# Replacements in a minibinder against a TetR family transcriptional regulator

Target, a TetR family transcriptional regulator: MANDVLDRGADAAPQKKAGRRPGRPSGAHGEQARAQLLDIALELFARQGIGETTLGAIAREAGVTPAMVHYYFKTRDQLLDMLIDERLVPLRIELARVFNDPHSEPVDTLRAFVETLVATVEKCPWFAALWVREMISEGGLLRQRMAERFGDEHKDRAIERIAGWQKEGKLNPALEPSLVFASLFGLTVFPLATTRWRAVGDRAISSEQLARHVVALLMNGIQPY

Starting binder: MKPGFRMLYHAAKYIAERDGPDSPAAREARRILAEAGSEEEAKRAIRNSENSELWFLALFDLF

Predicted starting complex, target first:
């Protein structure tokens, strides 16, 4: 029987609870559970793609009910938005920080960008596979969603930065500004996305070796010096 | 909160947690969130920001 009904005597006024202790906020526990589900979804998306992954599949991977997944995310599109906002935005901010020093030479800035990209993939193993599946492939749902949220770009500040450096005589004028960052992604993220190049054993290429390789290619090309 | 502002909110939170709430980029992100009258106005402010941490958010859709 509920303790208020049977408990103590007919005329006992309901006592105020003696200073109900605040428990841990249920919001904090719910947020931790939500974050864990988001990370599980990320790993699954990286392994098999967003379009091939249902909320039910996420529930099975997490060992929870589909109802729990629906409680936090409602739809796959909402889950995708949370992925962008809470997992991709921090990585983009870290990449952006290489542009914080206006006195850095363009070559040093681009080197730091390569090094930061490689470090990012090392910290976030899901990133490279997700990028290949969702940003390069035709029909990638992440690319489509990013375009919907930030489509209609008239100017690209990174492209303008490259072109500005060329006009100042600080960067090779033969480079095509719209291809510089795409090339840096291709030289770093693509090799890291393939399991063959990261194979265990004597022929494995470390992230540090890849970064040194890409920097050497950028600075010297294929000439022997 | 409008869906288009959610990304900027999380950016502001991340920057504030890492660099402090008074960092230039965190303050600018919060100002845009408070003052922009539309999602498109907020996007324009991000693109035109002096803070690379903000204008770079608009770049990820290029390859």
């Amino acid at each position: 029987m509920a303790n208020d009904v049977l408990d103590r005597g007919a005329d006992a006024a309901p006592q105020k609870k003696a200073g109900r202790r605040p428990g841990r906020p249920s919001g904090a526990h719910g947020e931790q559970a939500r974050a864990q589900l988001l990370d599980i979804a990320l790993e699954l998306f990286a392994r098999q793609g967003i379009g091939e992954t249902t909320l039910g599949a996420i529930a099975r991977e997490a060992g929870v009910t589909p109802a729990m997944v629906h409680y936090y995310f409602k739809t796959r599109d909402q889950l995708l938005d949370m992925l962008i906002d809470e997992r991709l935005v921090p990585l983009r901010i870290e990449l952006a920080r290489v542009f914080n020093d206006p006195h850095s030479e363009p070559v040093d800035t681009l080197r730091a960008f390569v090094e930061t990209l490689v470090a990012t993939v090392e910290k976030c193993p899901w990133f490279a596979a997700l990028w290949v599946r969702e940003m390069i492939s035709e029909g990638g749902l992440l690319r489509q969603r990013m375009a919907e949220r930030f489509g209609d770009e008239h100017k690209d500040r990174a492209i303008e930065r490259i072109a500005g450096w060329q006009k100042e005589g600080k960067l090779n004028p033969a480079l095509e500004p719209s291809l510089v960052f795409a090339s840096l992604f291709g030289l770093t993220v693509f090799p890291l996305a393939t399991t063959r190049w990261r194979a265990v054993g004597d022929r494995a290429i470390s992230s540090e070796q890849l970064a040194r390789h890409v920097v050497a290619l950028l600075m010297n090309g294929i000439q022997p010096y | 909160m409008k869906p288009g502002f959610r990304m900027l909110y999380h950016a502001a939170k991340y920057i504030a947690e890492r660099d402090g709430p008074d960092s230039p980029a965190a303050r600018e992100a919060r100002r845009i969130l408070a003052e922009a009258g539309s999602e498109e106005e907020a996007k324009r402010a991000i693109r035109n920001s002096e803070n690379s941490e903000l204008w770079f958010l608009a770049l990820f859709d290029l390859f």

All structures and outcomes here are computed predictions, not experimental measurements.

## Mutant 1: Tyr14Arg/Arg47Lys/Trp55Tyr/Leu59Tyr

In the starting binder, the first incumbent, Tyr14 touches target Pro90, Ile93 and Glu94. Binder Arg47, Trp55 and Leu59 meet the target's Asp156–Ala158 stretch, and Trp55 also reaches target Phe99.

These replacements are predicted to weaken the interaction greatly. No reliable binding mode emerges, and their effects cannot be separated.

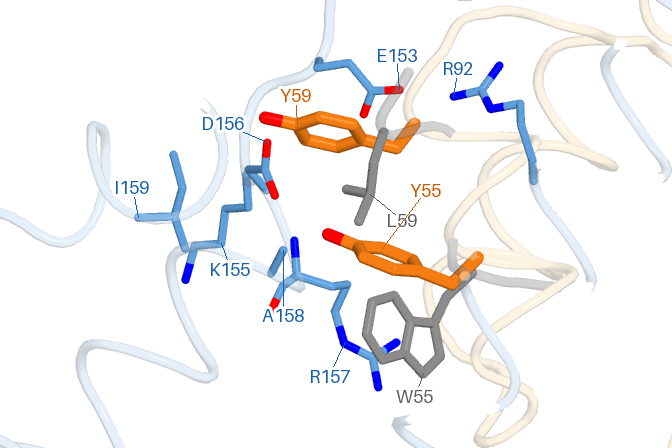
Leu59Tyr and Trp55Tyr overlaid on the incumbent's pose near target Asp156, Arg157 and Ala158, with old side chains gray, new ones orange and target residues blue. Here and below, any dashes link polar atoms that lie close in one sampled model; the description keeps to bonds found in a majority of the models.

## Mutant 2: Tyr14Leu

Binder Tyr14, on helix 1, rests against target Pro90 and Ile93 and hydrogen-bonds to Glu94.

With leucine here, the complex is expected to form far less readily. Its geometry is uncertain, but leucine lacks both the ring and the polar group, suggesting that hydrophobicity alone is insufficient at this site.

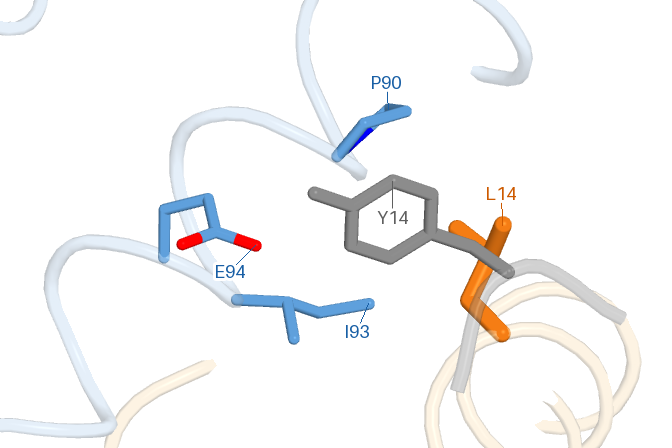
Tyr14Leu beside target Pro90, Ile93 and Glu94.

## Mutant 3: Arg6Gln/Ala11Leu/Lys43Val/Arg47Met

Binder Arg6 forms a salt bridge with target Asp85, and Ala11 grazes target Val89 and Ile93. Binder Lys43 hydrogen-bonds to the backbone of target Arg149, and Arg47's backbone to target Arg157.

The predicted interface is far worse than the incumbent's, with no dependable placement. Lost polar contacts or crowding at position 11 could contribute.

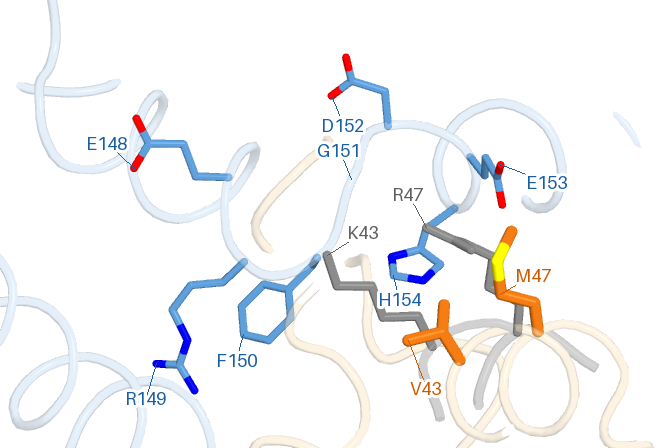
Arg47Met and Lys43Val beside the target stretch from Glu148 to His154.

## Mutant 4: Ile46Leu

Binder Ile46, on helix 3, has no consistent target contact.

This replacement weakens the modelled interaction. Leucine also makes no lasting contact, but elsewhere binder Glu53 gains a hydrogen bond to target Asn100, Leu57 meets target Ile93, and Glu40 approaches the like-charged target Glu153. Altered branching may act indirectly through the binder's own packing.

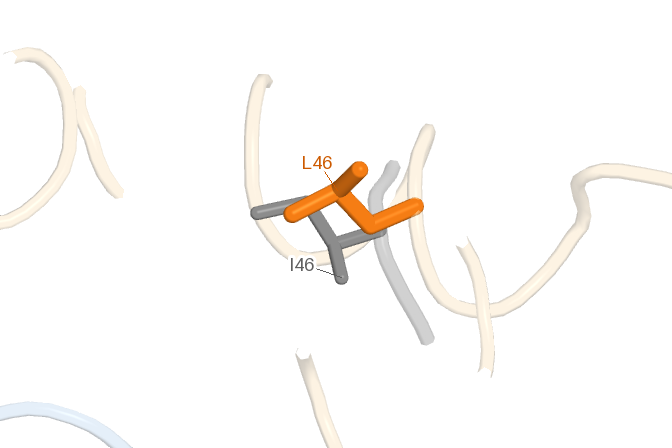
Ile46Leu, with no target residue close enough to draw.

## Mutant 5: Arg6Glu/Met7Phe/His10Glu/Asp19Glu

Binder Arg6 pairs with target Asp85, and His10 touches target Asp85 and Glu86. Binder Met7 lies against target Val89 and Phe150, while Asp19 pairs with target Arg97.

After these replacements, the complex is predicted to form far less readily, and its arrangement is unresolved. Two new carboxylates facing an acidic patch plausibly cause repulsion, though neither is tested alone.

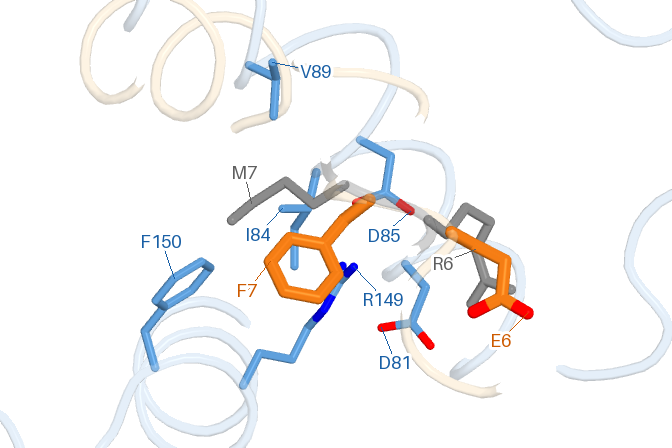
Met7Phe and Arg6Glu overlaid on the incumbent's pose near target Asp81, Asp85, Val89 and Phe150.

## Mutant 6: Arg47Phe/Ala58Val/Leu59Thr/Asp61Arg

Binder Arg47 bonds through its backbone to target Arg157, Ala58 brushes target Arg92, and Leu59 contacts target Asp156 and Ala158. Binder Asp61 has no regular partner.

The computed interface falls far below the incumbent's. Without a trustworthy structure, contacts cannot explain why.

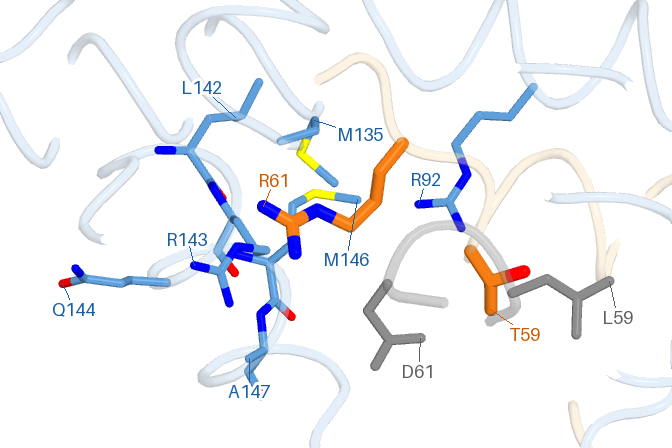
Leu59Thr and Asp61Arg overlaid on the incumbent's pose near target Arg92, Met135 and Met146.

## Mutant 7: Arg18Ile/Ser52Leu/Leu57Tyr/Phe60Gln

Binder Arg18 pairs with target Glu94, and Ser52 hydrogen-bonds to target Asn100 and the Ala96 backbone. Binder Leu57 contacts target Val89 and Arg92, while Phe60 covers target Met135 and Met146.

Together, the replacements sharply weaken the predicted interaction, leaving no clear docking position. Lost hydrogen bonds and added bulk on helix 4 are possible causes.

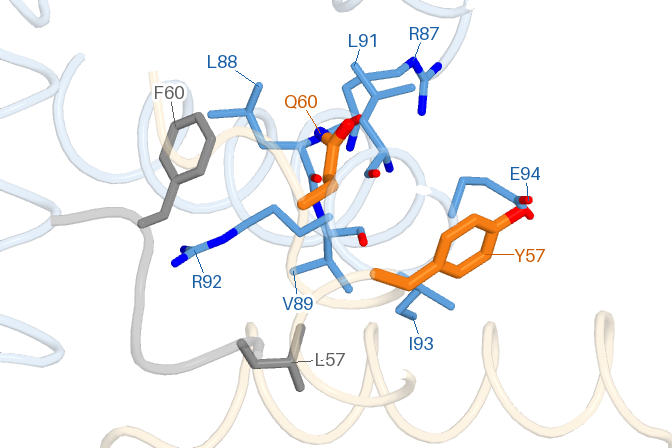
Phe60Gln and Leu57Tyr overlaid on the incumbent's pose near target Val89, Arg92 and Ile93.

## Mutant 8: Met7His/Asp19Tyr/Leu57Tyr/Asp61Val

Binder Met7 and Leu57 both touch target Val89, Asp19 pairs with target Arg97, and Asp61 makes no persistent contact.

This mutant is expected to form its complex far less readily, so the starting binder remains the incumbent. No convincing placement appears, perhaps because a salt bridge is removed and hydrophobic packing is disturbed.

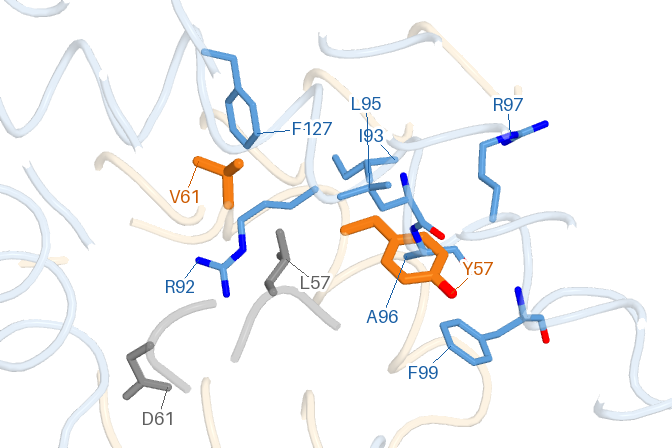
Leu57Tyr and Asp61Val overlaid on the incumbent's pose near target Arg92, Ile93 and Ala96.

## Mutant 9: Ala58Leu

Binder Ala58, on helix 4, only skims target Arg92.

The predicted interface is better than the incumbent's, and Ala58Leu is carried forward. Leucine reaches target His154, so its longer side chain probably fills space that alanine leaves open beside this loop.

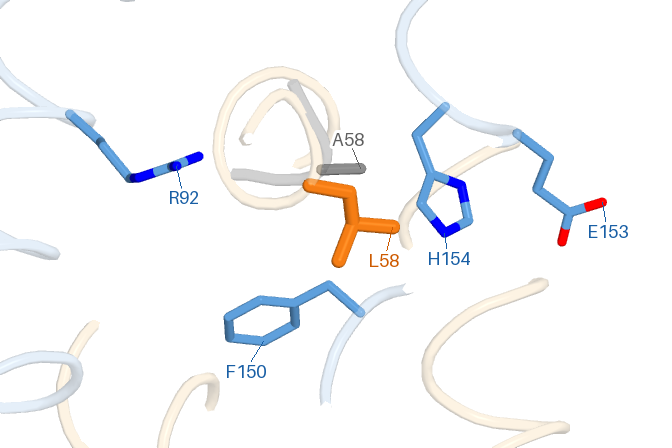
Ala58Leu near target Arg92, Phe150, Glu153 and His154.

## Mutant 10: Tyr14His/Arg18Gln/Arg47Tyr/Phe60Asp

In the new incumbent, Tyr14 contacts target Pro90, Ile93 and Glu94, and Arg18 pairs with Glu94 close to the like-charged target Arg97. Binder Arg47 engages target Glu153, His154 and Arg157, while Phe60 rests on target Met135, Met146 and Ala147.

The combination strengthens the modelled interaction, and all four replacements join Ala58Leu in the incumbent.

Binder His14 preserves the packing on target Pro90 and Ile93 and the hydrogen bond to Glu94, consistent with a preference for a polar ring. Binder Tyr47 keeps the backbone bond to target Arg157, lies along Lys155 and Arg157, and hydrogen-bonds to Glu160. Binder Gln18 and Asp60 make only marginal contact, while Pro3, Met7 and Glu39 gain contacts with target Glu148–Phe150. The tyrosine's contacts and reduced repulsion near target Arg97 may outweigh the lost salt bridges and phenylalanine packing, but no replacement is isolated.

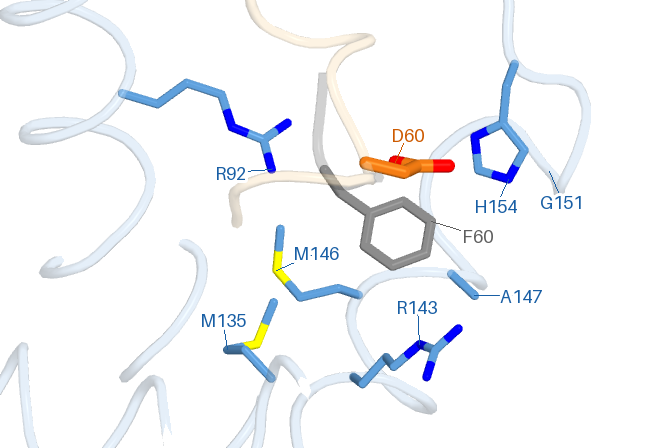
Phe60Asp near target Met135, Met146, Ala147 and His154.

## Mutant 11: Ile46Met

Binder Ile46 now sits against target Phe150.

With methionine, the complex is predicted to form far less readily. That contact disappears, as do those of binder Pro3 with target Glu148 and Arg149, despite gains elsewhere. Taken with Ile46Leu, this suggests that isoleucine's beta-branched shape matters.

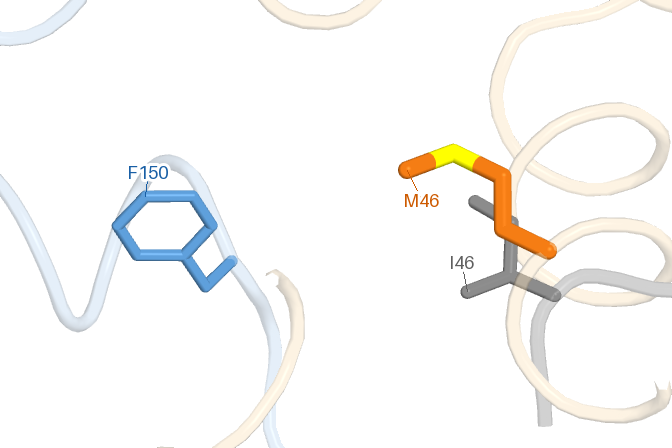
Ile46Met beside target Phe150.

## Mutant 12: Phe56Ala

Binder Phe56, on helix 4, nestles among target Arg92, Leu95, Ala96 and Phe99.

The computed interface is far poorer than the incumbent's. Alanine scarcely reaches target Arg92 and Ala96, probably leaving a largely hydrophobic pocket unfilled.

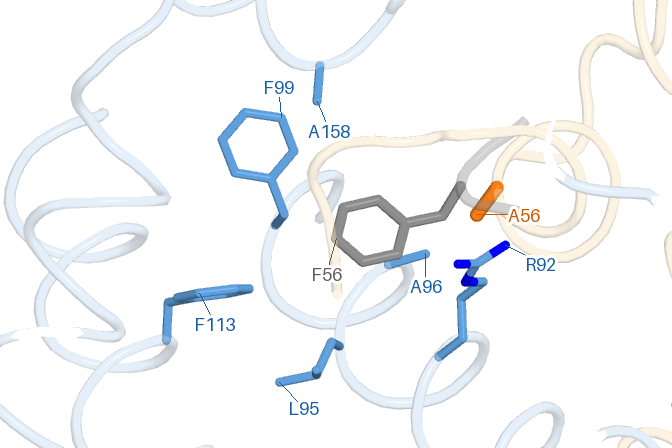
Phe56Ala among target Arg92, Leu95, Ala96 and Phe99.

## Mutant 13: Glu53Gly

Binder Glu53, also on helix 4, leans on target Ile93 and forms a salt bridge with Arg97.

This replacement greatly weakens the predicted interaction. The binder shifts, and Gly53 offers only a backbone hydrogen bond to target Asn100. Losing the side-chain contacts is a likely cause, and glycine may also loosen the helix.

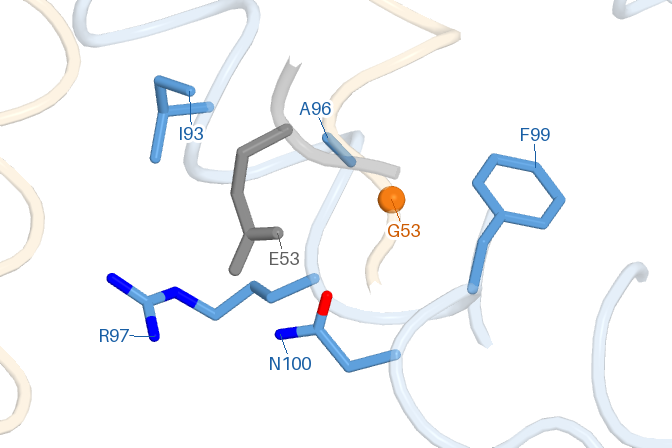
Glu53Gly near target Ile93, Arg97 and Asn100.

## Mutant 14: His10Arg/Leu58Phe/Leu59Lys/Phe63Thr

Binder His10 touches target Asp85 and Glu86, Leu58 now meets target Phe150, and Leu59 makes little contact. Binder Phe63 sits among target Leu91, Arg92, Leu95, Phe127, Met135 and Phe185.

The mutant complex is expected to form far less readily. The binder docks differently, with Lys59 on target Pro90 and the other three new residues disengaged. Losing the terminal aromatic anchor is one plausible contributor.

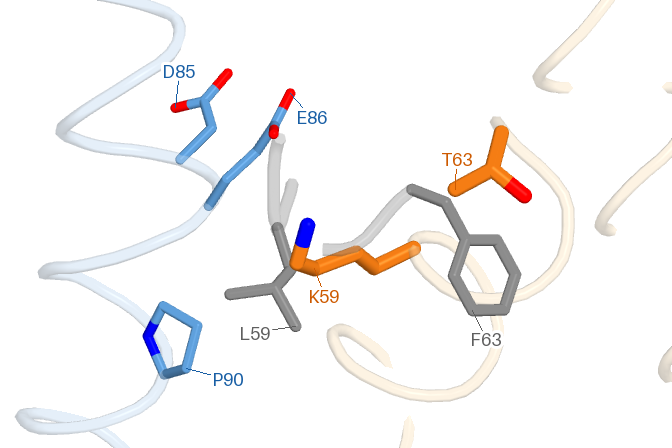
Phe63Thr and Leu59Lys near target Asp85, Glu86 and Pro90, with the incumbent overlaid on the mutant's pose.

## Mutant 15: Trp55Gln

Binder Trp55, on helix 4, spans target Phe99, Arg157 and Ala158.

The modelled interface is much worse than the incumbent's. Of those partners glutamine keeps only Arg157, suggesting that the broad indole ring helps bridge two target helices.

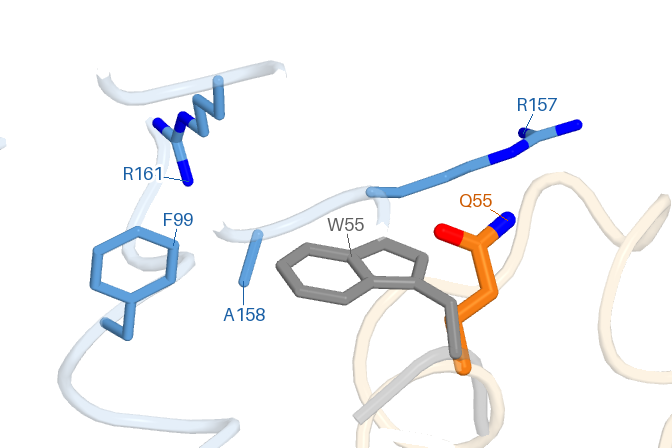
Trp55Gln near target Phe99, Arg157, Ala158 and Arg161.

## Mutant 16: Gly4Val

Binder Gly4, on helix 1, lies just within reach of target Arg149 and Phe150.

This replacement leaves the predicted interaction about the same, and the incumbent stays. Valine gains packing on target Phe150, but binder Pro3, Met7 and Glu39 each lose a contact nearby, so the changes may cancel.

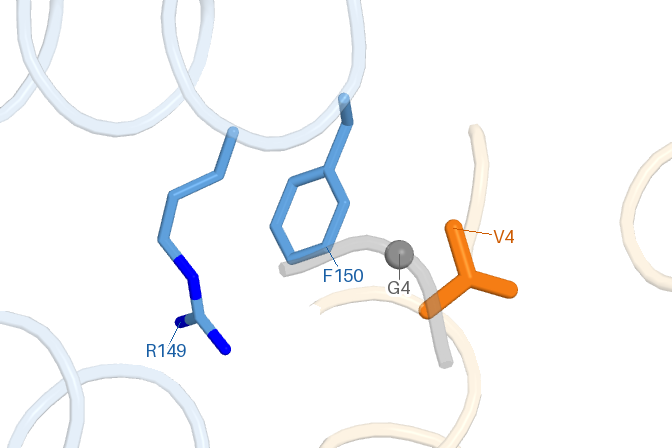
Gly4Val beside target Arg149 and Phe150.

## The resulting design

The best design is mutant 10, which carries Tyr14His/Arg18Gln/Arg47Tyr/Ala58Leu/Phe60Asp. It is predicted to bind far better than the start, with a confidently modelled interface.

Final binder: MKPGFRMLYHAAKHIAEQDGPDSPAAREARRILAEAGSEEEAKRAIYNSENSELWFLLLDDLF

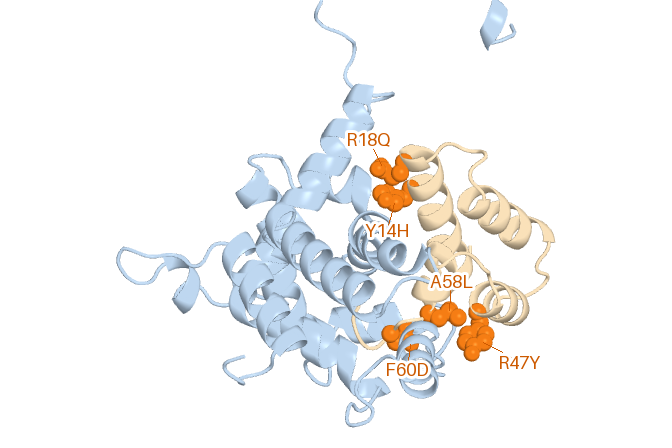
The whole final complex, with the target pale blue, the binder pale orange and side chains that differ from the start as orange spheres.

## What this target wants

The predictions favor large aromatics on binder helix 4: Phe56 against target Leu95, Ala96 and Phe99, and Trp55 between target Phe99 and Arg157. They also favor binder Glu53 opposite target Arg97, leucine over alanine at 58, and isoleucine at 46 beside target Phe150. Single replacements support each of these. Binder position 14 appears to suit a ring that can hydrogen-bond to target Glu94.

Less directly, modelled contacts and combined replacements favor binder Arg6 by target Asp81 and Asp85, binder Tyr47 reaching target Glu160, and binder Phe63 in the hydrophobic cluster around target Phe127 and Phe185.

The predictions argue against shrinking the helix 4 aromatics, glycine at 53, leucine at 14, and leucine or methionine at 46. Acidic binder residues facing target Asp85 and Glu86 are probably also best avoided.